# Substitutions in a nanobody designed against an Agrococcus YlxR family protein

Target, a YlxR family protein from Agrococcus: MRTCLGCRKREAPSELLRLVARAGFATADQRRRLPGRGAWVHPTAECLAKAEPRLRRALKSDALDTSHLREYAELDSTESQNEGMKHTMDN

Starting nanobody, numbered sequentially along the chain: QVQLVESGGGLVRTGGSLRLSCAASGSDVSIILAKWYRQAPGLQREWIATINAFGDTSYASSVEGRFTGSRENEETVYLYLNNLEPEDTAVYYCEVRIASRGRTYWGQGTQVTVSS

Here is the predicted structure of the unmutated complex.
């Protein structure tokens, strides 16, 4: 059993998404293979939003960038603002 | 460094099918959001599908019921194109958000050509 960081309910781990801190970003560990401290969250927009302000403490990463976390549940058709300027080939 | 490559395009007859692939490579890549677009010559780029981190999908009305997006794994997503029509002829692009990089990436595009 694992506790959802968003809603605080206990769940089987198969019902939750594991998040870890990687390179300063909250990263989905879908295959549960990434090292380090993990936080567990229901794969819903509501629980991701509730978990977001708790992630830095939960992952012991004070500088964690969580700005993209809401995109995990996105189904929106809108392009990001960056892509609306031009299509770039430089990654 | 990240490289994002679309593949799977080609020439196909009306009614045919293709599978497009969007694959990210590099250290610590994990696609959290993938969006597919297409652009025919002289037209605006059109959004056609979204696949989120949970594998949920949404589609533009022009392709709903014919195209299906899916996740293979953290590094690769697919777009299955079925019952293709000449109007589907375009360059198809994927845009992905990679969690460890904090930005989005675009592939080079893959050409789909549907002949009558």
């Amino acid at each position: 059993m694992r506790t959802c960081l968003g809603c605080r309910k206990r769940e089987a781990p198969s019902e939750l998404l594991r998040l870890v801190a990687r390179a300063g970003f909250a990263t989905a560990d879908q295959r549960r293979r990434l090292p380090g401290r993990g936080a567990w969250v229901h794969p819903t927009a509501e629980c991701l939003a509730k978990a977001e302000p708790r992630l830095r403490r939960a992952l012991k990463s004070d500088a964690l960038d969580t700005s993209h976390l809401r995109e995990y549940a996105e189904l929106d058709s809108t392009e990001s603002q960056n892509e609306g300027m031009k299509h770039t080939m430089d990654n | 460094q990240v490289q994002l490559v679309e593949s799977g395009g080609g020439l196909v007859r009306t009614g045919g099918s293709l599978r497009l692939s969007c694959a990210a490579s590099g250290s610590d890549v994990s696609i959290i959001l993938a969006k597919w677009y297409r652009q025919a010559p002289g037209l605006q780029r059109e959004w056609i599908a979204t696949i989120n981190a949970f594998g949920d999908t949404s589609y533009a009305s022009s392709v709903e019921g014919r195209f299906t997006g899916s996740r293979e794994n953290e590094e690769t997503v697919y777009l299955y194109l079925n019952n293709l029509e000449p109007e589907d002829t375009a360059v198809y692009y994927c845009e992905v958000r990679i969690a460890s990089r904090g930005r989005t990436y675009w592939g080079q595009g893959t050409q789909v050509t549907v002949s009558s």

All structures and changes in binding described here were computed, not measured.

Step 1. The binder received I32L in CDR1 and N52A in CDR2. I32 had touched target Y72, while N52 lay against target Y72 and A73 and hydrogen-bonded to the A73 backbone. The variant scored below the starting design, which remained the baseline. It could not be placed reliably. Losing the hydrogen bond may have mattered, but the substitutions were not tested separately.

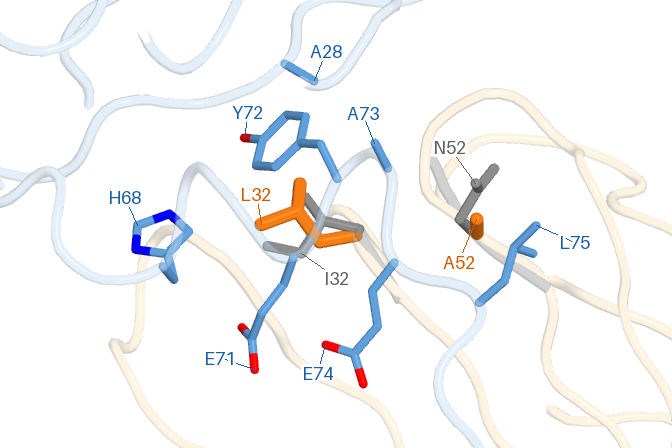
I32L and N52A overlaid on the earlier pose near target Y72 and A73, with old side chains gray, new ones orange and target residues blue. Here and below, any dashes link polar atoms that lie close in one sampled model; the text goes by what most predictions agree on, which may be fewer bonds.

Step 2. A53L enlarged a CDR2 residue that touched target Y72 and shared a backbone hydrogen bond with it. A large predicted gain made this the baseline. L53 kept both interactions and reached target Q30, and binder E74 gained a salt bridge with target R33. Leucine probably filled space that alanine had left empty.

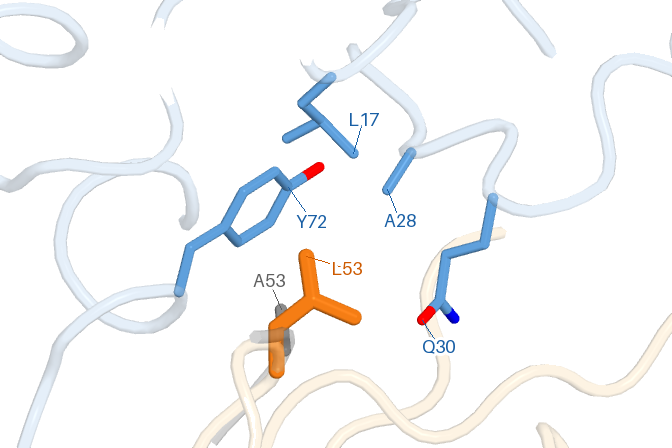
A53L beside target Q30 and Y72.

Step 3. I32F was combined with A99H in CDR3. I32 had contacted target Y72, and A99 had only grazed target F25 and T27. The pair was predicted to stabilize the complex greatly, and both were carried forward. F32 spanned target H68, E71 and Y72, while H99 met T27, A28 and Y72, hydrogen-bonding to the tyrosine. Binder S100 also gained hydrogen bonds, although some contacts elsewhere were lost. The rings plausibly enclosed Y72 more fully, but their separate contributions were unresolved.

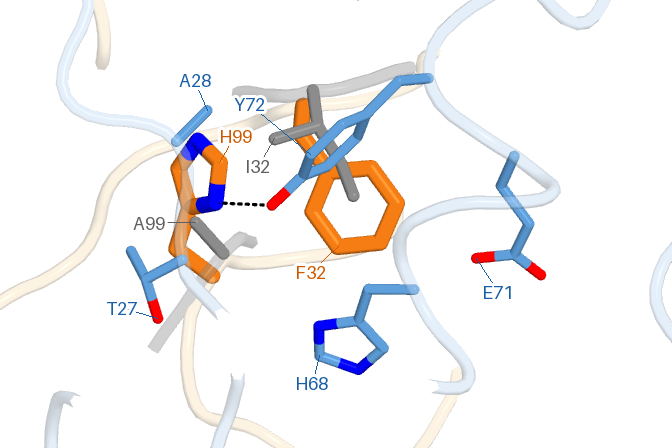
I32F and A99H with target T27, A28, H68, E71 and Y72.

Step 4. L53Y replaced the leucine that lay against target Q30 and Y72. The variant scored below the baseline and was dropped. Y53 kept those contacts and reached target A28, but binder H99 lost its own contact with A28, and the backbone hydrogen bond to target H68 passed from binder R101 to S100. The larger ring may have crowded CDR3.

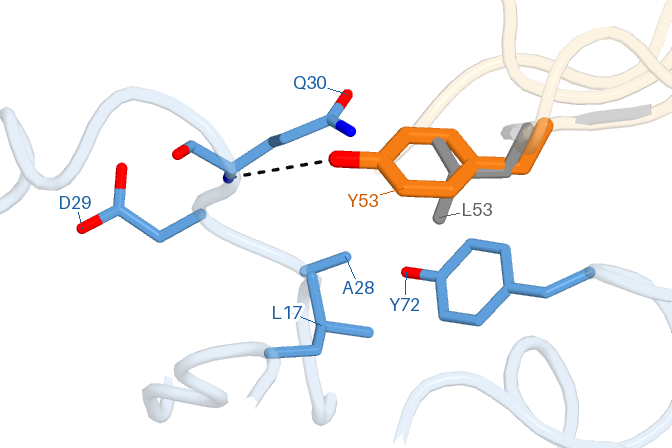
L53Y near target A28, Q30 and Y72.

Step 5. F32N put a small amide in place of the ring covering target H68, E71 and Y72. The result was a large predicted loss, and the baseline stood. No dependable binding arrangement emerged, suggesting that the interface relied on the ring's broad, nonpolar face.

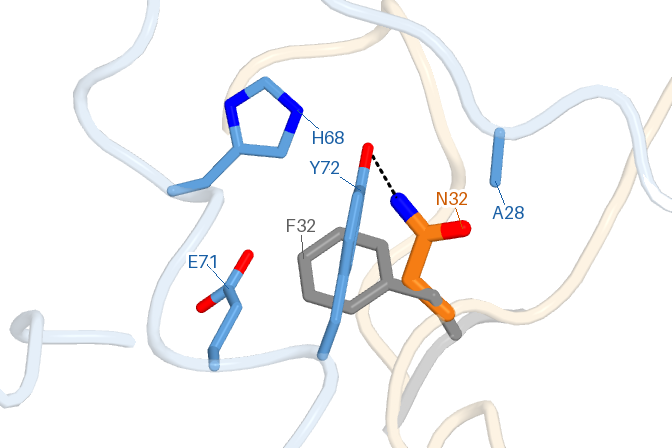
F32N with target H68, E71 and Y72.

Step 6. R97F changed a CDR3 arginine that formed a salt bridge with target E71. It was expected to reduce affinity sharply and was rejected. The variant's position on the target was uncertain. Phenylalanine cannot pair with a carboxylate, so the missing charge was a likely cause.

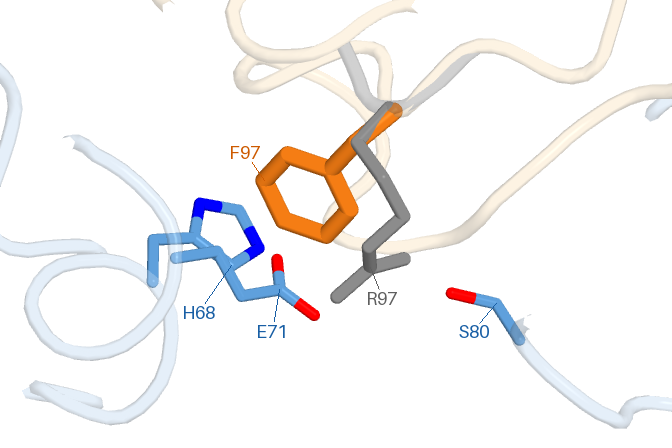
R97F overlaid on the earlier pose near target H68, E71 and S80.

Step 7. D56E lengthened an acidic CDR2 side chain that touched target L75. The variant scored above the baseline and replaced it. E56 only brushed target A73 and L75, so the contacts did not explain the improvement.

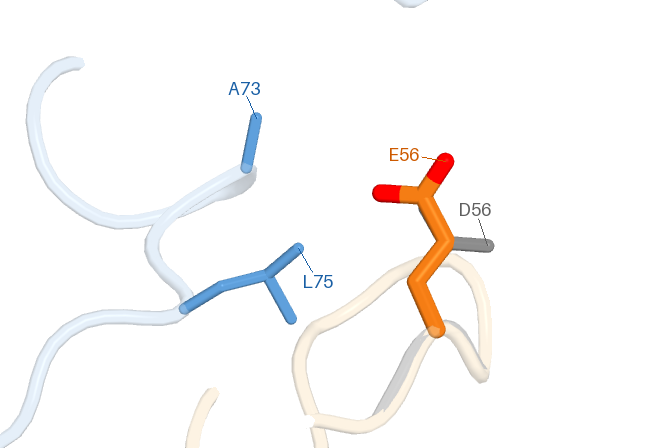
D56E beside target A73 and L75.

Step 8. F54I altered the CDR2 residue seated among target L17, P43, L48, Y72 and A73. This was predicted to destabilize the complex severely and was not kept. The binder shifted, and its W47 lost contact with target S77. I54 gained target T44 and a backbone hydrogen bond with Y72, but no longer reached L17 or L48. Isoleucine was probably too short to fill this hydrophobic pocket.

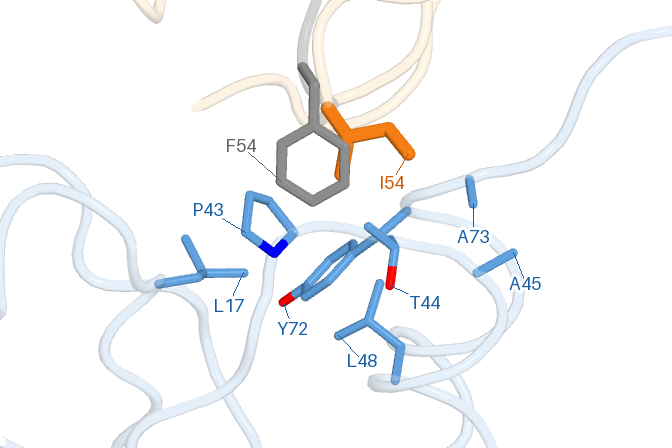
F54I among target L17, P43, T44, L48, Y72 and A73.

Step 9. K35Y in CDR1 was paired with S58Y in CDR2. K35 had formed salt bridges with target E74 and D76 and hydrogen bonds with T78, while S58 hydrogen-bonded to the target L75 backbone. The variant scored far below the baseline and was discarded. Its pose could not be established. Either the loss of charge beside an acidic loop or the added bulk could have been responsible.

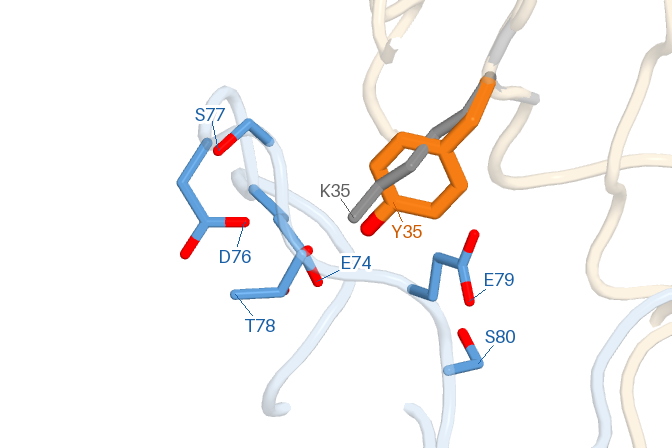
K35Y overlaid on the earlier pose along the target loop from E74 to S80.

Step 10. L53V shortened the side chain touching target Q30 and Y72. A predicted loss followed, and leucine stayed. V53 still touched Y72 but held Q30 only through a backbone hydrogen bond. Despite new contacts elsewhere, binder N52 lost its hydrogen bond to target A73. Like alanine, valine seemed to lack the necessary reach.

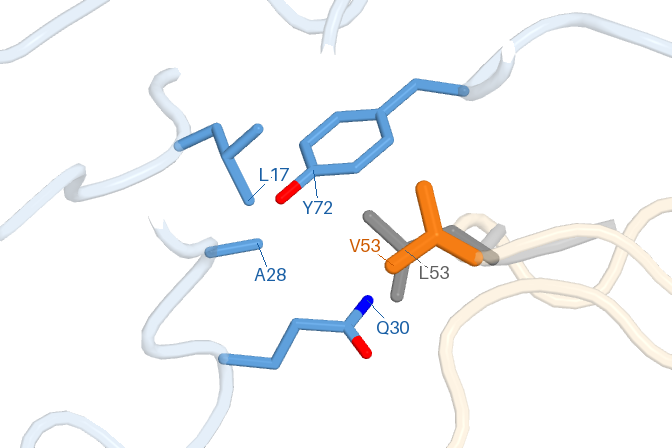
L53V with target Q30 and Y72.

Step 11. L53N introduced a polar residue of similar size between target Q30 and Y72. Affinity was expected to fall steeply, so the baseline was retained. The binder moved, N53 made only glancing contacts, and binder N52 came away from Y72. The site apparently favored nonpolar character as well as suitable size.

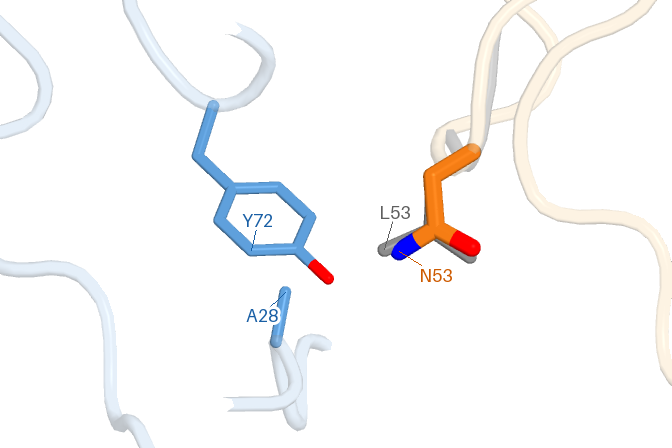
L53N near target A28 and Y72, with the old binder overlaid on the new pose.

Step 12. F32S exchanged the ring lying across target H68, E71 and Y72 for a short, polar side chain. It scored far below the baseline and was set aside. S32 reached only Y72. Binder L33 and R97 took up contacts with E71 and H68, but binder N52 and R101 lost hydrogen bonds. As with asparagine, the lost aromatic surface was the probable cause.

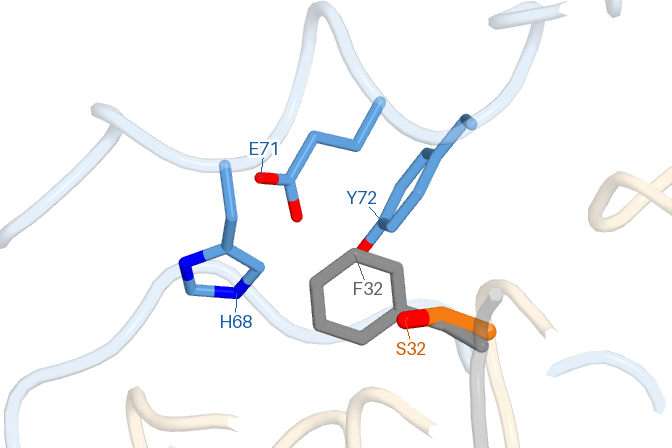
F32S with target H68, E71 and Y72.

Step 13. F32H and S58W were introduced together, at the contact with target H68, E71 and Y72 and the hydrogen bond to the target L75 backbone, respectively. They brought a large predicted loss, and neither was adopted. No trustworthy pose was found. Histidine may have been too polar or tryptophan too bulky, and this step could not distinguish the two.

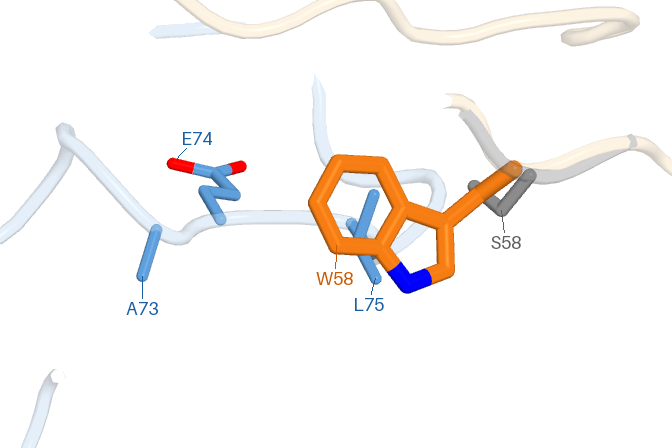
S58W overlaid on the earlier pose beside target A73, E74 and L75.

Step 14. N52W and T57V both altered CDR2. N52 had hydrogen-bonded to the backbone of target A73 and E74, whereas T57 had scarcely met target L75. The pair was predicted to destabilize the complex markedly, leaving the baseline unchanged. The binder's placement was unreliable. Replacing a compact hydrogen-bonding group with a bulky ring was the likelier cause, though it was not isolated.

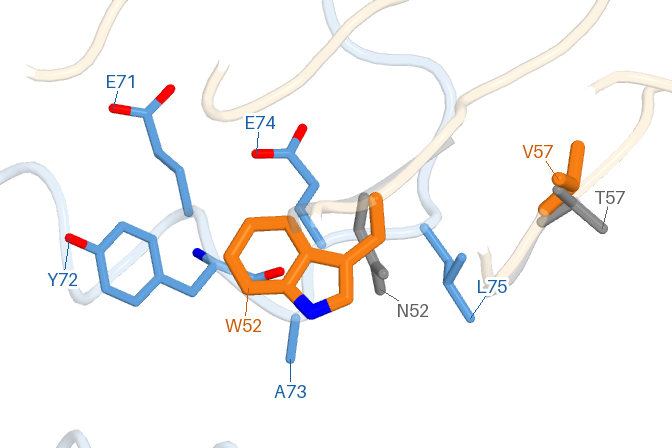
N52W and T57V overlaid on the earlier pose along target E71 to L75.

Step 15. F54Y added a hydroxyl to the ring in the pocket of target L17, P43, L48, Y72 and A73. The variant scored far below the baseline and was rejected. Y54 lost L48 and A73, and binder N52 lost contact with Y72. The pocket probably had neither room nor a polar partner for the hydroxyl.

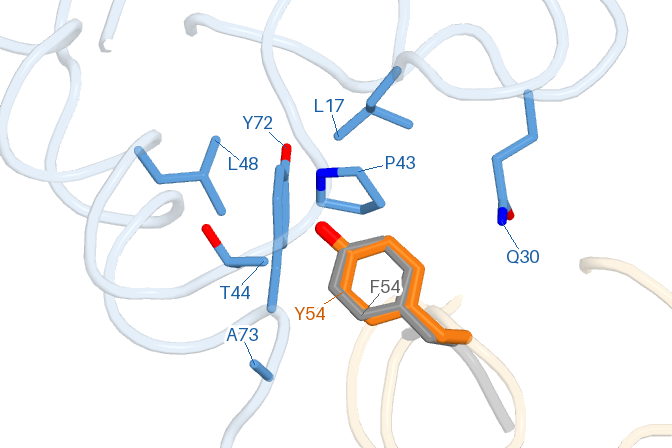
Target L17, P43, L48, Y72 and A73 around F54Y.

Step 16. L33G in CDR1 was combined with S100G in CDR3. L33 had rested against target E74, and S100 had lightly touched target A23 and F25. The pair was expected to reduce affinity greatly and was not retained. The modelled arrangement was doubtful. Lost packing or greater loop flexibility could account for this, but neither substitution was examined alone.

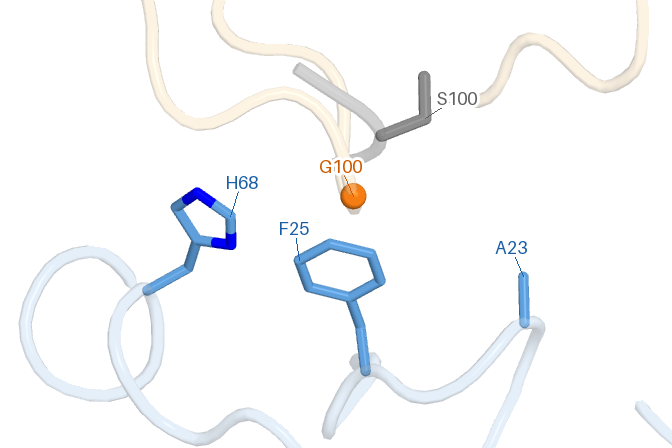
S100G near target A23, F25 and H68.

The best design overall came from step 7 and carried I32F, A53L, D56E and A99H. It scored far above the starting nanobody, and its interface was predicted with confidence.

Final sequence: QVQLVESGGGLVRTGGSLRLSCAASGSDVSIFLAKWYRQAPGLQREWIATINLFGETSYASSVEGRFTGSRENEETVYLYLNNLEPEDTAVYYCEVRIHSRGRTYWGQGTQVTVSS

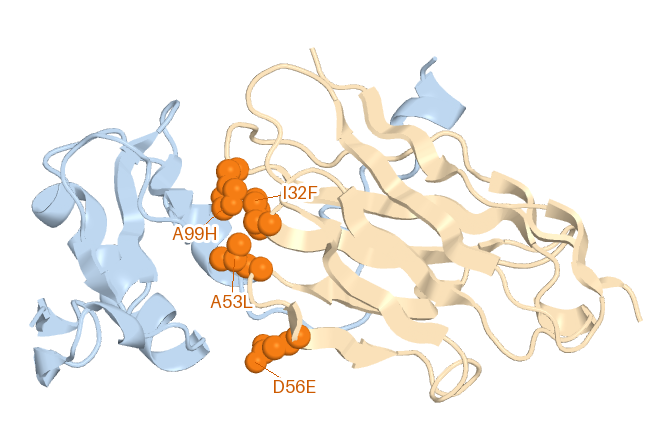
The final complex, with the target pale blue, the binder pale orange and side chains that differ from the start shown as orange spheres.

The predictions favored a binder that surrounded target Y72 with closely fitting side chains. Binder position 54 called for phenylalanine in the pocket lined by target L17, P43 and L48, where both isoleucine and tyrosine fared much worse. Position 53 favored a medium-sized nonpolar residue, with leucine outscoring smaller, larger and polar alternatives. Position 32 favored phenylalanine over small polar residues, and H99 was part of a predicted gain alongside it.

Around this core, the predictions favored positive charge opposite the target's acids: binder R97 at target E71 and, on less direct evidence, binder K35 at target E74 and D76. Compact hydrogen-bonding residues at binder positions 52 and 58 appeared to suit the backbone of target A73 to L75, and glutamate outscored aspartate at 56 for unclear reasons. Bulky rings at 35, 52 or 58 and glycines at 33 and 100 appeared best avoided, although these were tested only in pairs.